The target was the flagellar protein FlgN from Ruthenibacterium, possibly a single domain of it. The site was an extended, mostly helical surface that mixed hydrophobic patches with charged side chains.

Target sequence: MTNERMKMLQTLEEKKDLFAEMEQLSDQMLVMDAEELGQAYEQRQKLMDQAAELDKAIRAMCEEDPQARDAVNHVSQPEDAQLRELYDVSRAIKAAASRILEGEEYRRKHVEVERDKAKKKIEELNKSGSSVAMHYLDSMQKATEVFPKRRIRNF

The starting design was a 68-residue minibinder with two helices: MRDRDDDDDDRDERLREFIREMMKFLWARYKSSTGNPKDRIQFKLELLDMFLKFLDFFTEQIDDLVFF

Predicted structure:
């Protein structure tokens, strides 16, 4: 194993640890209230930013090492033991990501239910009034910020 | 340093920053809304709306992190 492949393995192991933390936090969000969700959101985004920084290093190393790139992208199962280690860690990361994404659908549905309950309750309580936060949000949308459409991201 | 994703980075970063600022604002208003259950429920509703918008970005960010 080259020093560069050892460094890539260490970087992938750090990313795997970040995804393990992300998965644990994401599972906890299923039972959080709005206050707890605010804190969890900030922490999950921090973990995402850290993983993105590691990805810059991994992509750079893949540019210099096509066999390692093929291993981490699972182009084929490598025979070399060192490339196999990279392959296995990358596969574990993708497995954790898949579990997080699968659970995100449940989190979305739960939040939608709680939002609809709160919306109905507010309509009963706030018959004549309006939300200060909703007025502020409307003002920001009208004033300066242009929202790109979600599908404009394109994959 | 980003040298691969010019257009996507700009658009995602701007919208993500806007949502983060809105969530910080709503969180601060929720924490300061003591003694009024109606106001607390209203801010909870608005936080939940922002969470739903941000969950869409989280899903896309995860996909970006596992594909090279």
């Amino acid at each position: 194993m080259t020093n560069e492949r050892m460094k890539m393995l260490q970087t992938l192991e750090e990313k795997k640890d970040l995804f393990a933390e992300m998965e644990q936090l994401s599972d906890q969000m299923l039972v959080m209230d709005a206050e707890e969700l605010g804190q969890a959101y900030e922490q999950r985004q921090k973990l995402m930013d850290q993983a993105a920084e590691l990805d810059k290093a991994i992509r750079a190393m893949c540019e210099e090492d096509p066999q390692a790139r093929d291993a981490v992208n699972h182009v084929s199962q490598p025979e070399d033991a060192q490339l196999r280690e990279l392959y296995d860690v990358s596969r574990a990361i993708k497995a954790a990501a898949s579990r997080i994404l699968e659970g995100e659908e449940y989190r979305r549905k739960h939040v939608e239910v709680e939002r609809d309950k709160a919306k109905k309750k507010i309509e009963e309580l706030n018959k004549s009034g309006s939300s200060v936060a909703m007025h502020y949000l409307d003002s920001m949308q009208k004033a300066t910020e242009v929202f790109p459409k979600r599908r404009i991201r394109n994959f | 340093m980003r040298d691969r994703d010019d257009d996507d980075d700009d658009r995602d970063e701007r919208l993500r920053e806007f949502i983060r600022e809105m969530m910080k604002f709503l969180w601060a208003r929720y924490k300061s809304s003591t003694g009024n259950p109606k106001d607390r429920i209203q801010f909870k509703l608005e936080l939940l709306d922002m969470f739903l918008k941000f969950l869409d970005f989280f899903t896309e960010q995860i996909d970006d992190l596992v594909f090279f």

All structures and changes in binding were computed predictions, not measurements. Each candidate was made from the best design so far, the template, and replaced it only if predicted to bind better. Below, target residues are marked as such, and all others belong to the binder.

For the K24->E, D56->S candidate, predicted affinity stayed about level with the starting template. D56, in helix 2, had formed a salt bridge with target R108, which serine only grazed, while position 24 lost a marginal contact with target E42. The binder shifted and made new contacts elsewhere, which may have offset the lost bridge.

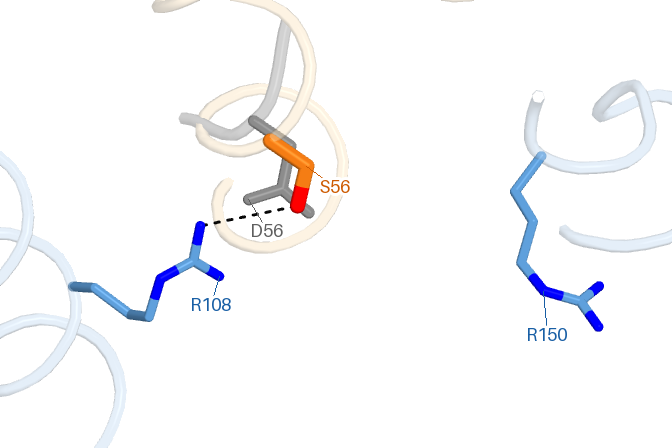
D56->S beside target R108 and R150, with the old side chain gray, the new one orange and target residues blue. Dashes in these pictures mark polar contacts in a single prediction; the discussion ignores those that don't recur across predictions.

According to the model, F43->E, E46->A and F58->Y together greatly decreased binding, leaving no reliable pose. F43 had lacked a steady contact, but E46 had hydrogen-bonded to target S131, and F58 had sat among target M22, R44, M48, I100 and E104. The damage could not be assigned to one mutation.

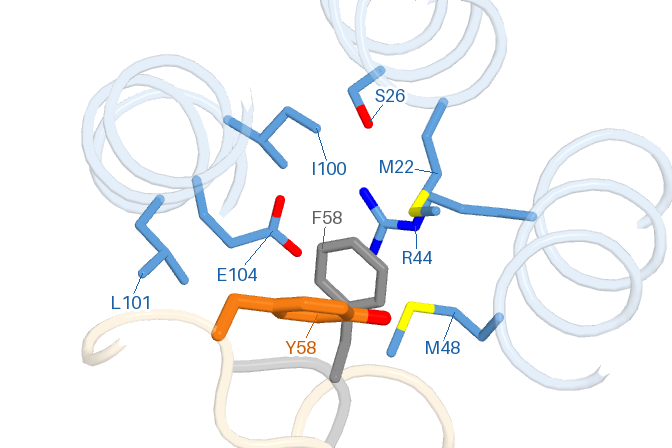
F58->Y overlaid on the template's pose, with target M22, R44, M48, I100 and E104.

I41->L left the binder about as potent as the template in the prediction. Despite a shift in pose, leucine lay against the same target residues as isoleucine, A118, K121 and I122, suggesting that this patch was indifferent to side-chain branching.

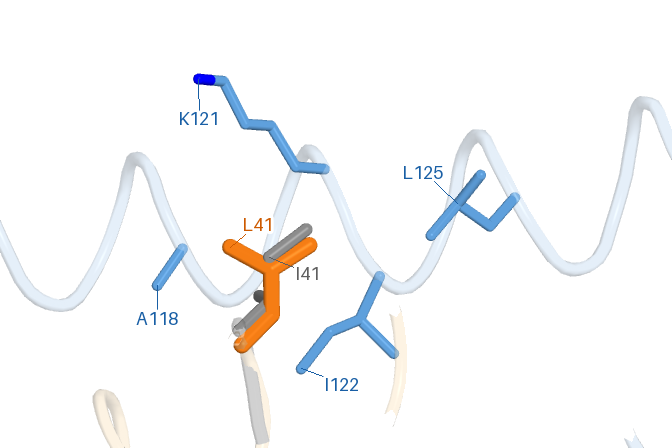
I41->L with target A118, K121 and I122, the old binder overlaid on the new pose.

L55->W with F58->Y was predicted to strongly disfavor complex formation, and no dependable pose emerged. L55 had rested against target E104 and R108, one helical turn from F58. Enlarging both side chains may have overcrowded this region. Tyrosine 58 had now appeared in two severe losses, although never alone.

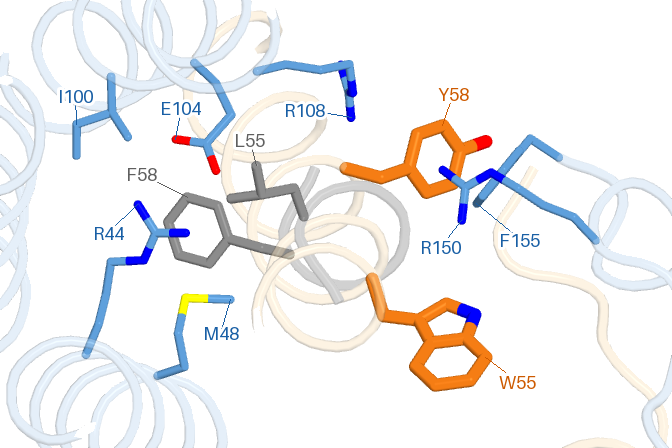
L55->W and F58->Y overlaid on the template's pose, near target R44, M48, E104 and R108.

The L15->F, F25->I, R40->Y candidate was modelled as a roughly equivalent binder. In a shifted pose, F15 gained a contact with target Q45, Y40 lost the arginine's salt bridge to target E35, and position 25 stayed unengaged. The gain and loss may have cancelled, or both may have been minor.

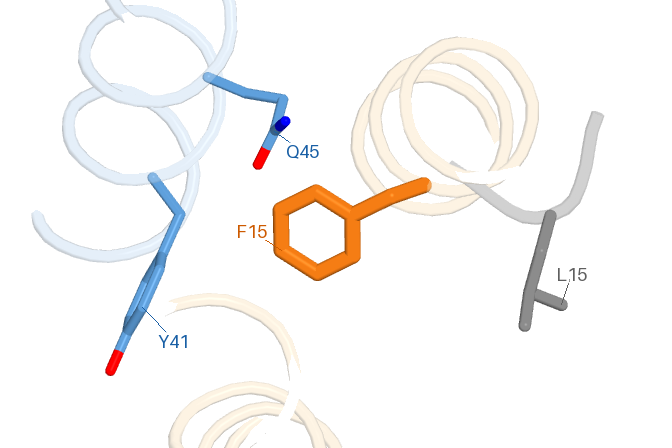
L15->F with target Y41 and Q45, the old binder overlaid on the new pose.

Against the template, the computed outcome of F18->Y with L48->I was negative for binding. Y18 lost the phenylalanine's hydrophobic contacts with target L137 and M140. I48 kept target E114 and R115 but exchanged target V111 for A34, and the pose moved. Either mutation could have been responsible.

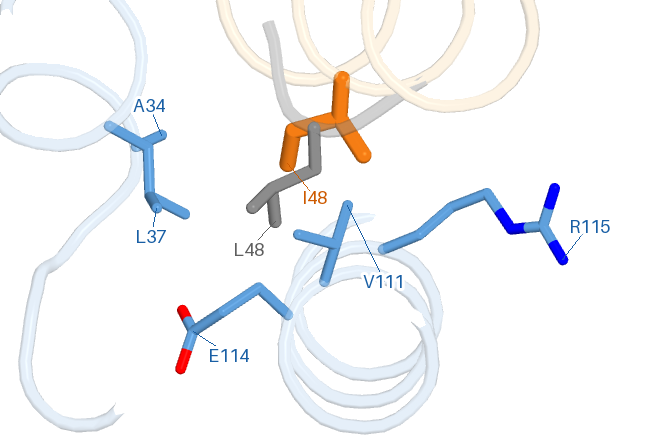
L48->I with target A34, L37, V111, E114 and R115.

For M1->K, F18->Y and D64->Y, predicted affinity was essentially unchanged. Position 1 made no steady contact, and position 64 remained at the fringe of target D55 and R59. Y18 again lost its contacts, this time without a net penalty, which pointed to L48->I as the likelier cause of the preceding decline.

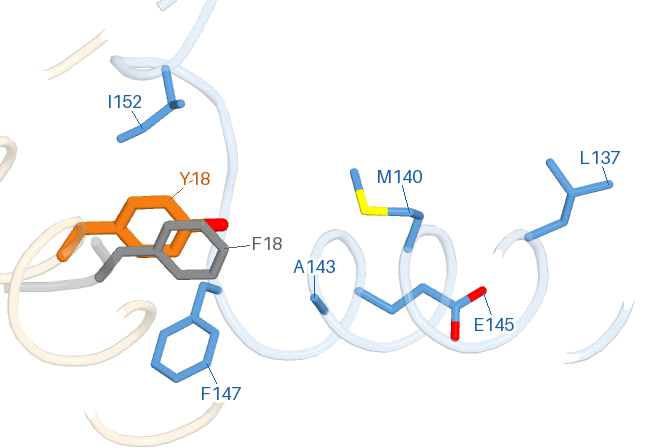
F18->Y with target L137, M140, A143 and F147.

In the model, F58->Q increased binding, and this candidate became the template. Glutamine gave up contacts with target M22, I100 and E104, stayed against target R44 and M48, and hydrogen-bonded to target R44, Q45 and the backbone of Y41. As the pose adjusted, T59 gained a hydrogen bond to target E104. A slim, flexible amide could apparently satisfy polar groups that an aromatic ring, even one bearing a hydroxyl, could not.

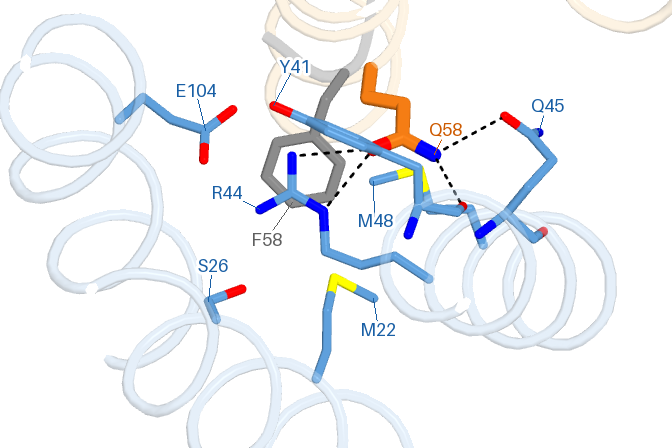
F58->Q with target M22, Y41, R44, Q45, M48 and E104.

I41->A, M50->K and L55->Q together rendered the binder more potent in the prediction, and all three entered the template. L55 had lain against target Y41 and R108, whereas Q55 hydrogen-bonded to target Y41 and the backbone of E104. A41 retained only target I122, position 50 had no steady contact before or after, and M22 and F25 gained contacts with target M140. The new hydrogen bonds were a plausible cause, but no mutation was isolated.

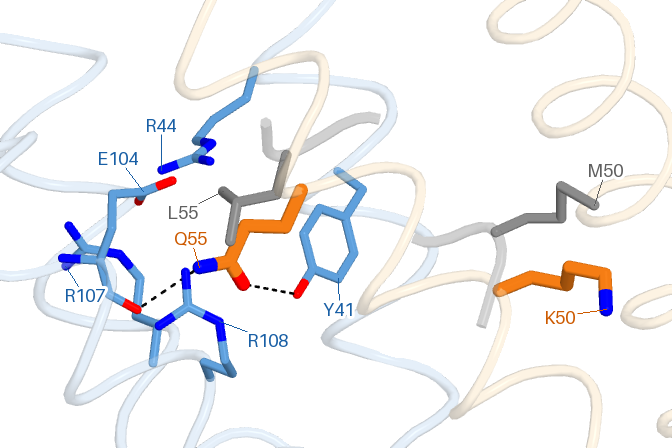
L55->Q and M50->K, shown with target Y41, R44, E104, R107 and R108.

F25->Y was expected to leave complex formation largely unaffected. F25, in helix 1, had touched target Y136 and M140, while tyrosine held no steady contact. That patch therefore seemed to contribute little through this position.

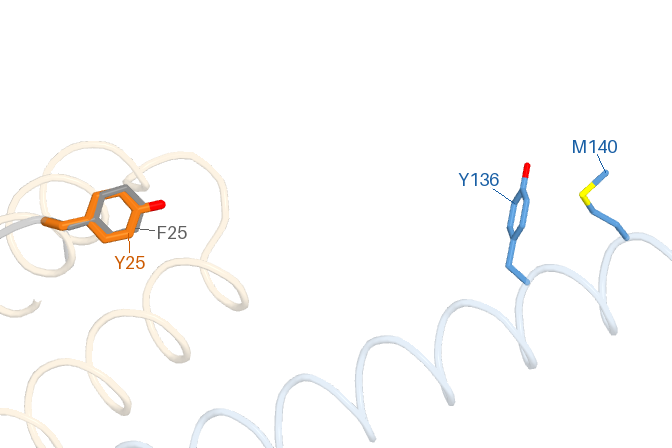
F25->Y with target Y136 and M140.

The D39->K, D49->E, D56->P candidate was modelled as a severely impaired binder with no trustworthy pose. D39 had hydrogen-bonded to target S131 and the backbone of V132 and A133, while D49 and D56 had formed salt bridges with target R115 and R108, respectively. Lysine could not accept those hydrogen bonds, and proline may have distorted helix 2. Since serine had been tolerated at 56, losing that bridge alone was an unlikely explanation.

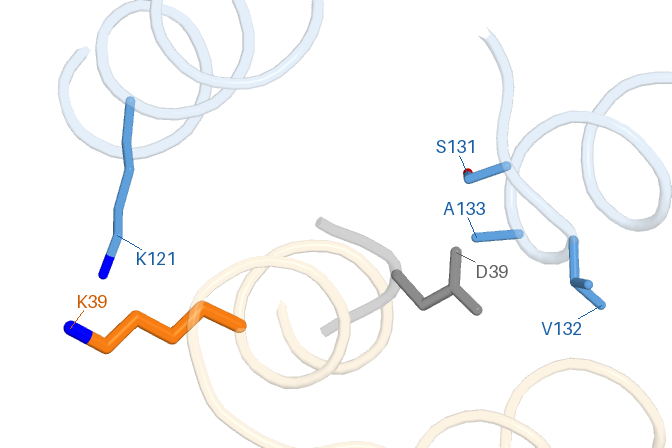
D39->K overlaid on the template's pose, with target K121, S131, V132 and A133.

The computed effect of K38->L on binding was about flat. Lysine had lain along target L125, N126, S130 and S131, whereas leucine settled against target I122 and L125. Trading polar neighbors for a more hydrophobic contact brought no evident advantage.

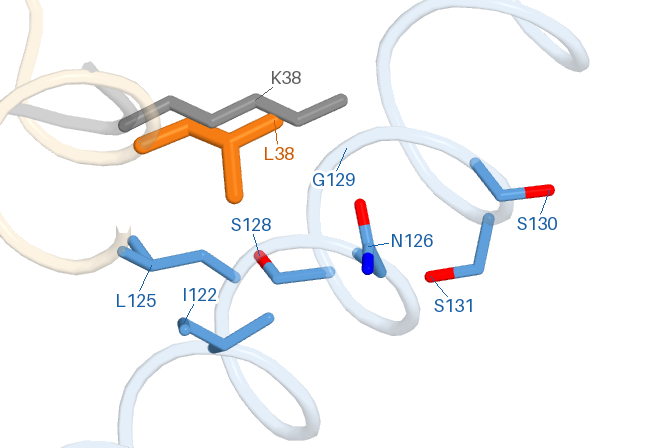
K38->L with target I122, L125, N126, S130 and S131.

For K31->R with D49->E, predicted affinity remained near that of the template. Neither residue at 31 engaged the target steadily, and the longer glutamate preserved the salt bridge to target R115. Either acid thus appeared acceptable at 49, implicating D39->K or D56->P in the earlier collapse.

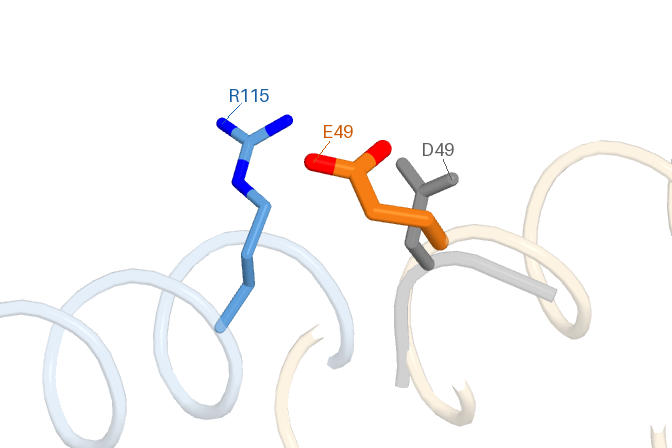
D49->E with target R115.

According to the model, M1->F with Q61->Y made little difference to binding. Position 1 stayed unengaged. Q61 had hydrogen-bonded to target Q45 and touched target M48; tyrosine spread over target Q45, M48 and A52 and hydrogen-bonded to target D49 instead. The ring was accommodated, but its wider footprint gave no net gain.

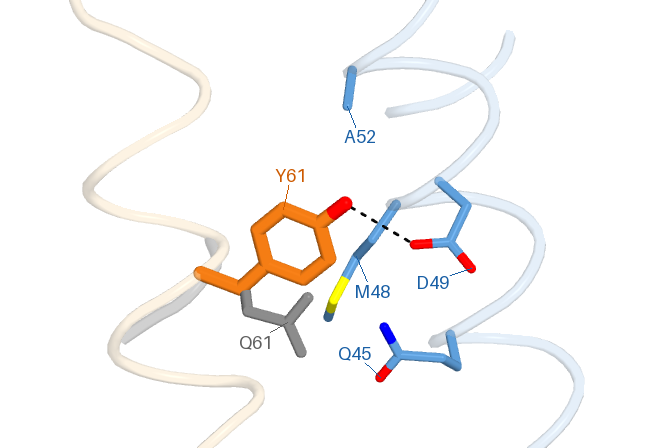
Q61->Y with target Q45, M48, D49 and A52.

R16->Y, F51->L and L52->V rendered the binder less potent in the prediction. Y16 gained a hydrogen bond to target Q45. However, L51 lost target A34 while keeping L37, G38 and Y41, and V52 scarcely reached target R108, V111, E112 and R115, against which leucine had packed. Shrinking two adjacent hydrophobic residues probably loosened the middle of the interface, although their separate effects were unresolved.

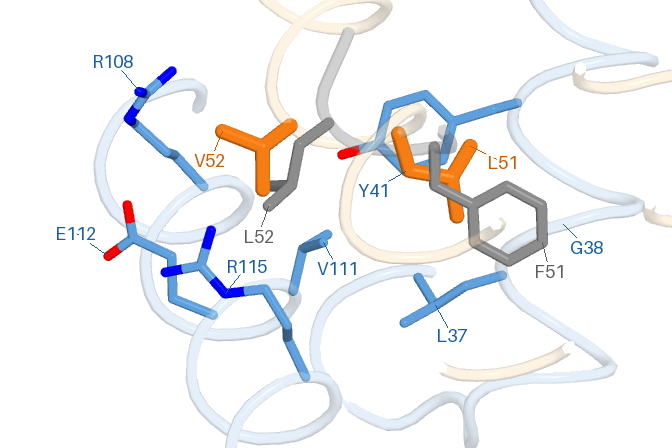
F51->L and L52->V with target L37, G38, Y41, R108, V111, E112 and R115.

D8->K, D12->G and L65->A were predicted to leave complex formation about unchanged. Positions 8 and 12 had no steady contacts. A65 lost target M48, A51 and A52 but kept target F19 and a backbone hydrogen bond to target K15. New contacts from F68 to target D55 and N73 may have compensated.

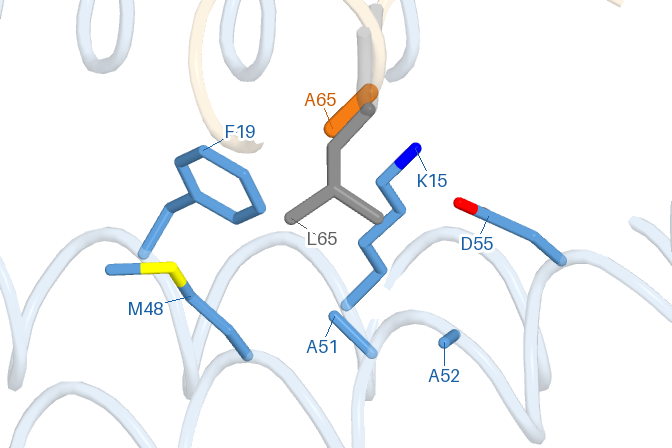
L65->A with target K15, F19, M48, A51 and A52.

The W27->L, F68->I candidate was modelled as an improved binder and became the template. L27 added target G38 to the tryptophan's contact with target E35. At the C-terminus, I68 kept target I58 and V72 and also reached target D55 and R59. Elsewhere, K44 gained a salt bridge to target E114, and M23 met target Y41. The smaller aliphatic side chains may have allowed closer seating, but neither could be credited alone.

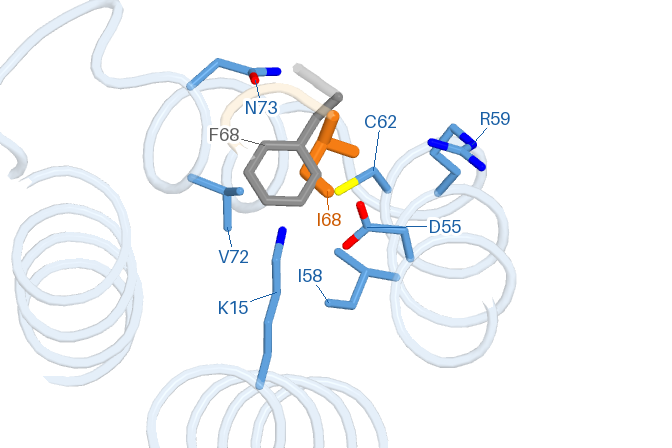
F68->I with target D55, I58, R59 and V72.

Against this template, the computed outcome of M1->F was essentially neutral. Neither side chain made a steady target contact, consistent with an N-terminus outside the interface.

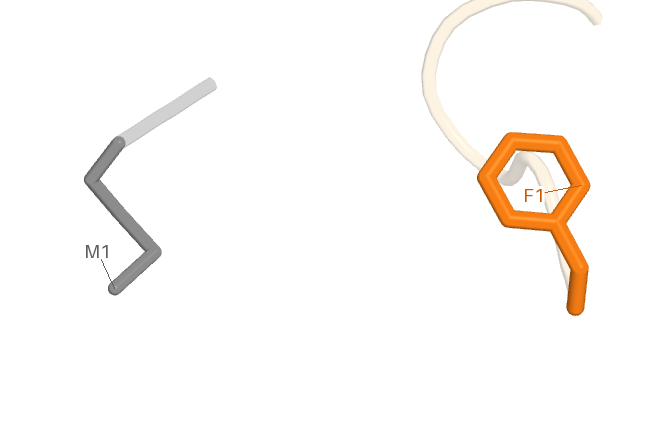
M1->F, the old binder overlaid on the new pose, with no target residue close enough to be drawn.

The best design overall carried W27->L, I41->A, M50->K, L55->Q, F58->Q and F68->I. It was predicted to bind far better than the starting design, with a confidently modelled interface.

Final sequence: MRDRDDDDDDRDERLREFIREMMKFLLARYKSSTGNPKDRAQFKLELLDKFLKFQDFQTEQIDDLVFI

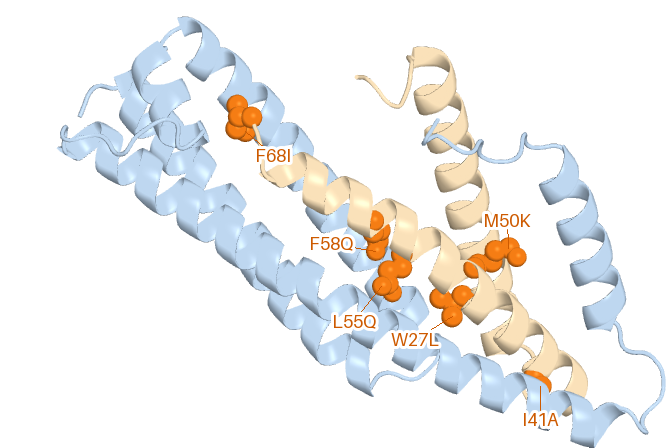
The final complex, with the target pale blue, the binder pale orange and side chains that differ from the start as orange spheres.

Overall, the predictions favored an interface carried mainly by helix 2, with hydrophobic packing next to a hydrogen-bonding cluster. Glutamine at 58, facing target Y41, R44 and Q45, was the only mutation that improved predicted binding on its own. Glutamine at 55, bonding to target Y41 and E104, was favored as part of a group. Full-sized hydrophobic residues were preferred at L48, F51 and L52, against the target surface around L37, Y41, V111 and R115. Either acid suited position 49, opposite target R115, and D39 supplied hydrogen bonds to the target loop at S131 and the adjoining backbone. Toward the edges, leucine at 27 and isoleucine at 68 were jointly favored over aromatics, while positions 1, 25, 38, 41, 61 and 65 tolerated change.

The predictions disfavored candidates with tyrosine at 58, tryptophan at 55, isoleucine at 48, smaller residues at 51 and 52, or lysine at 39 together with proline at 56. All of these came from combined mutations, so they marked likely hazards rather than individually established ones.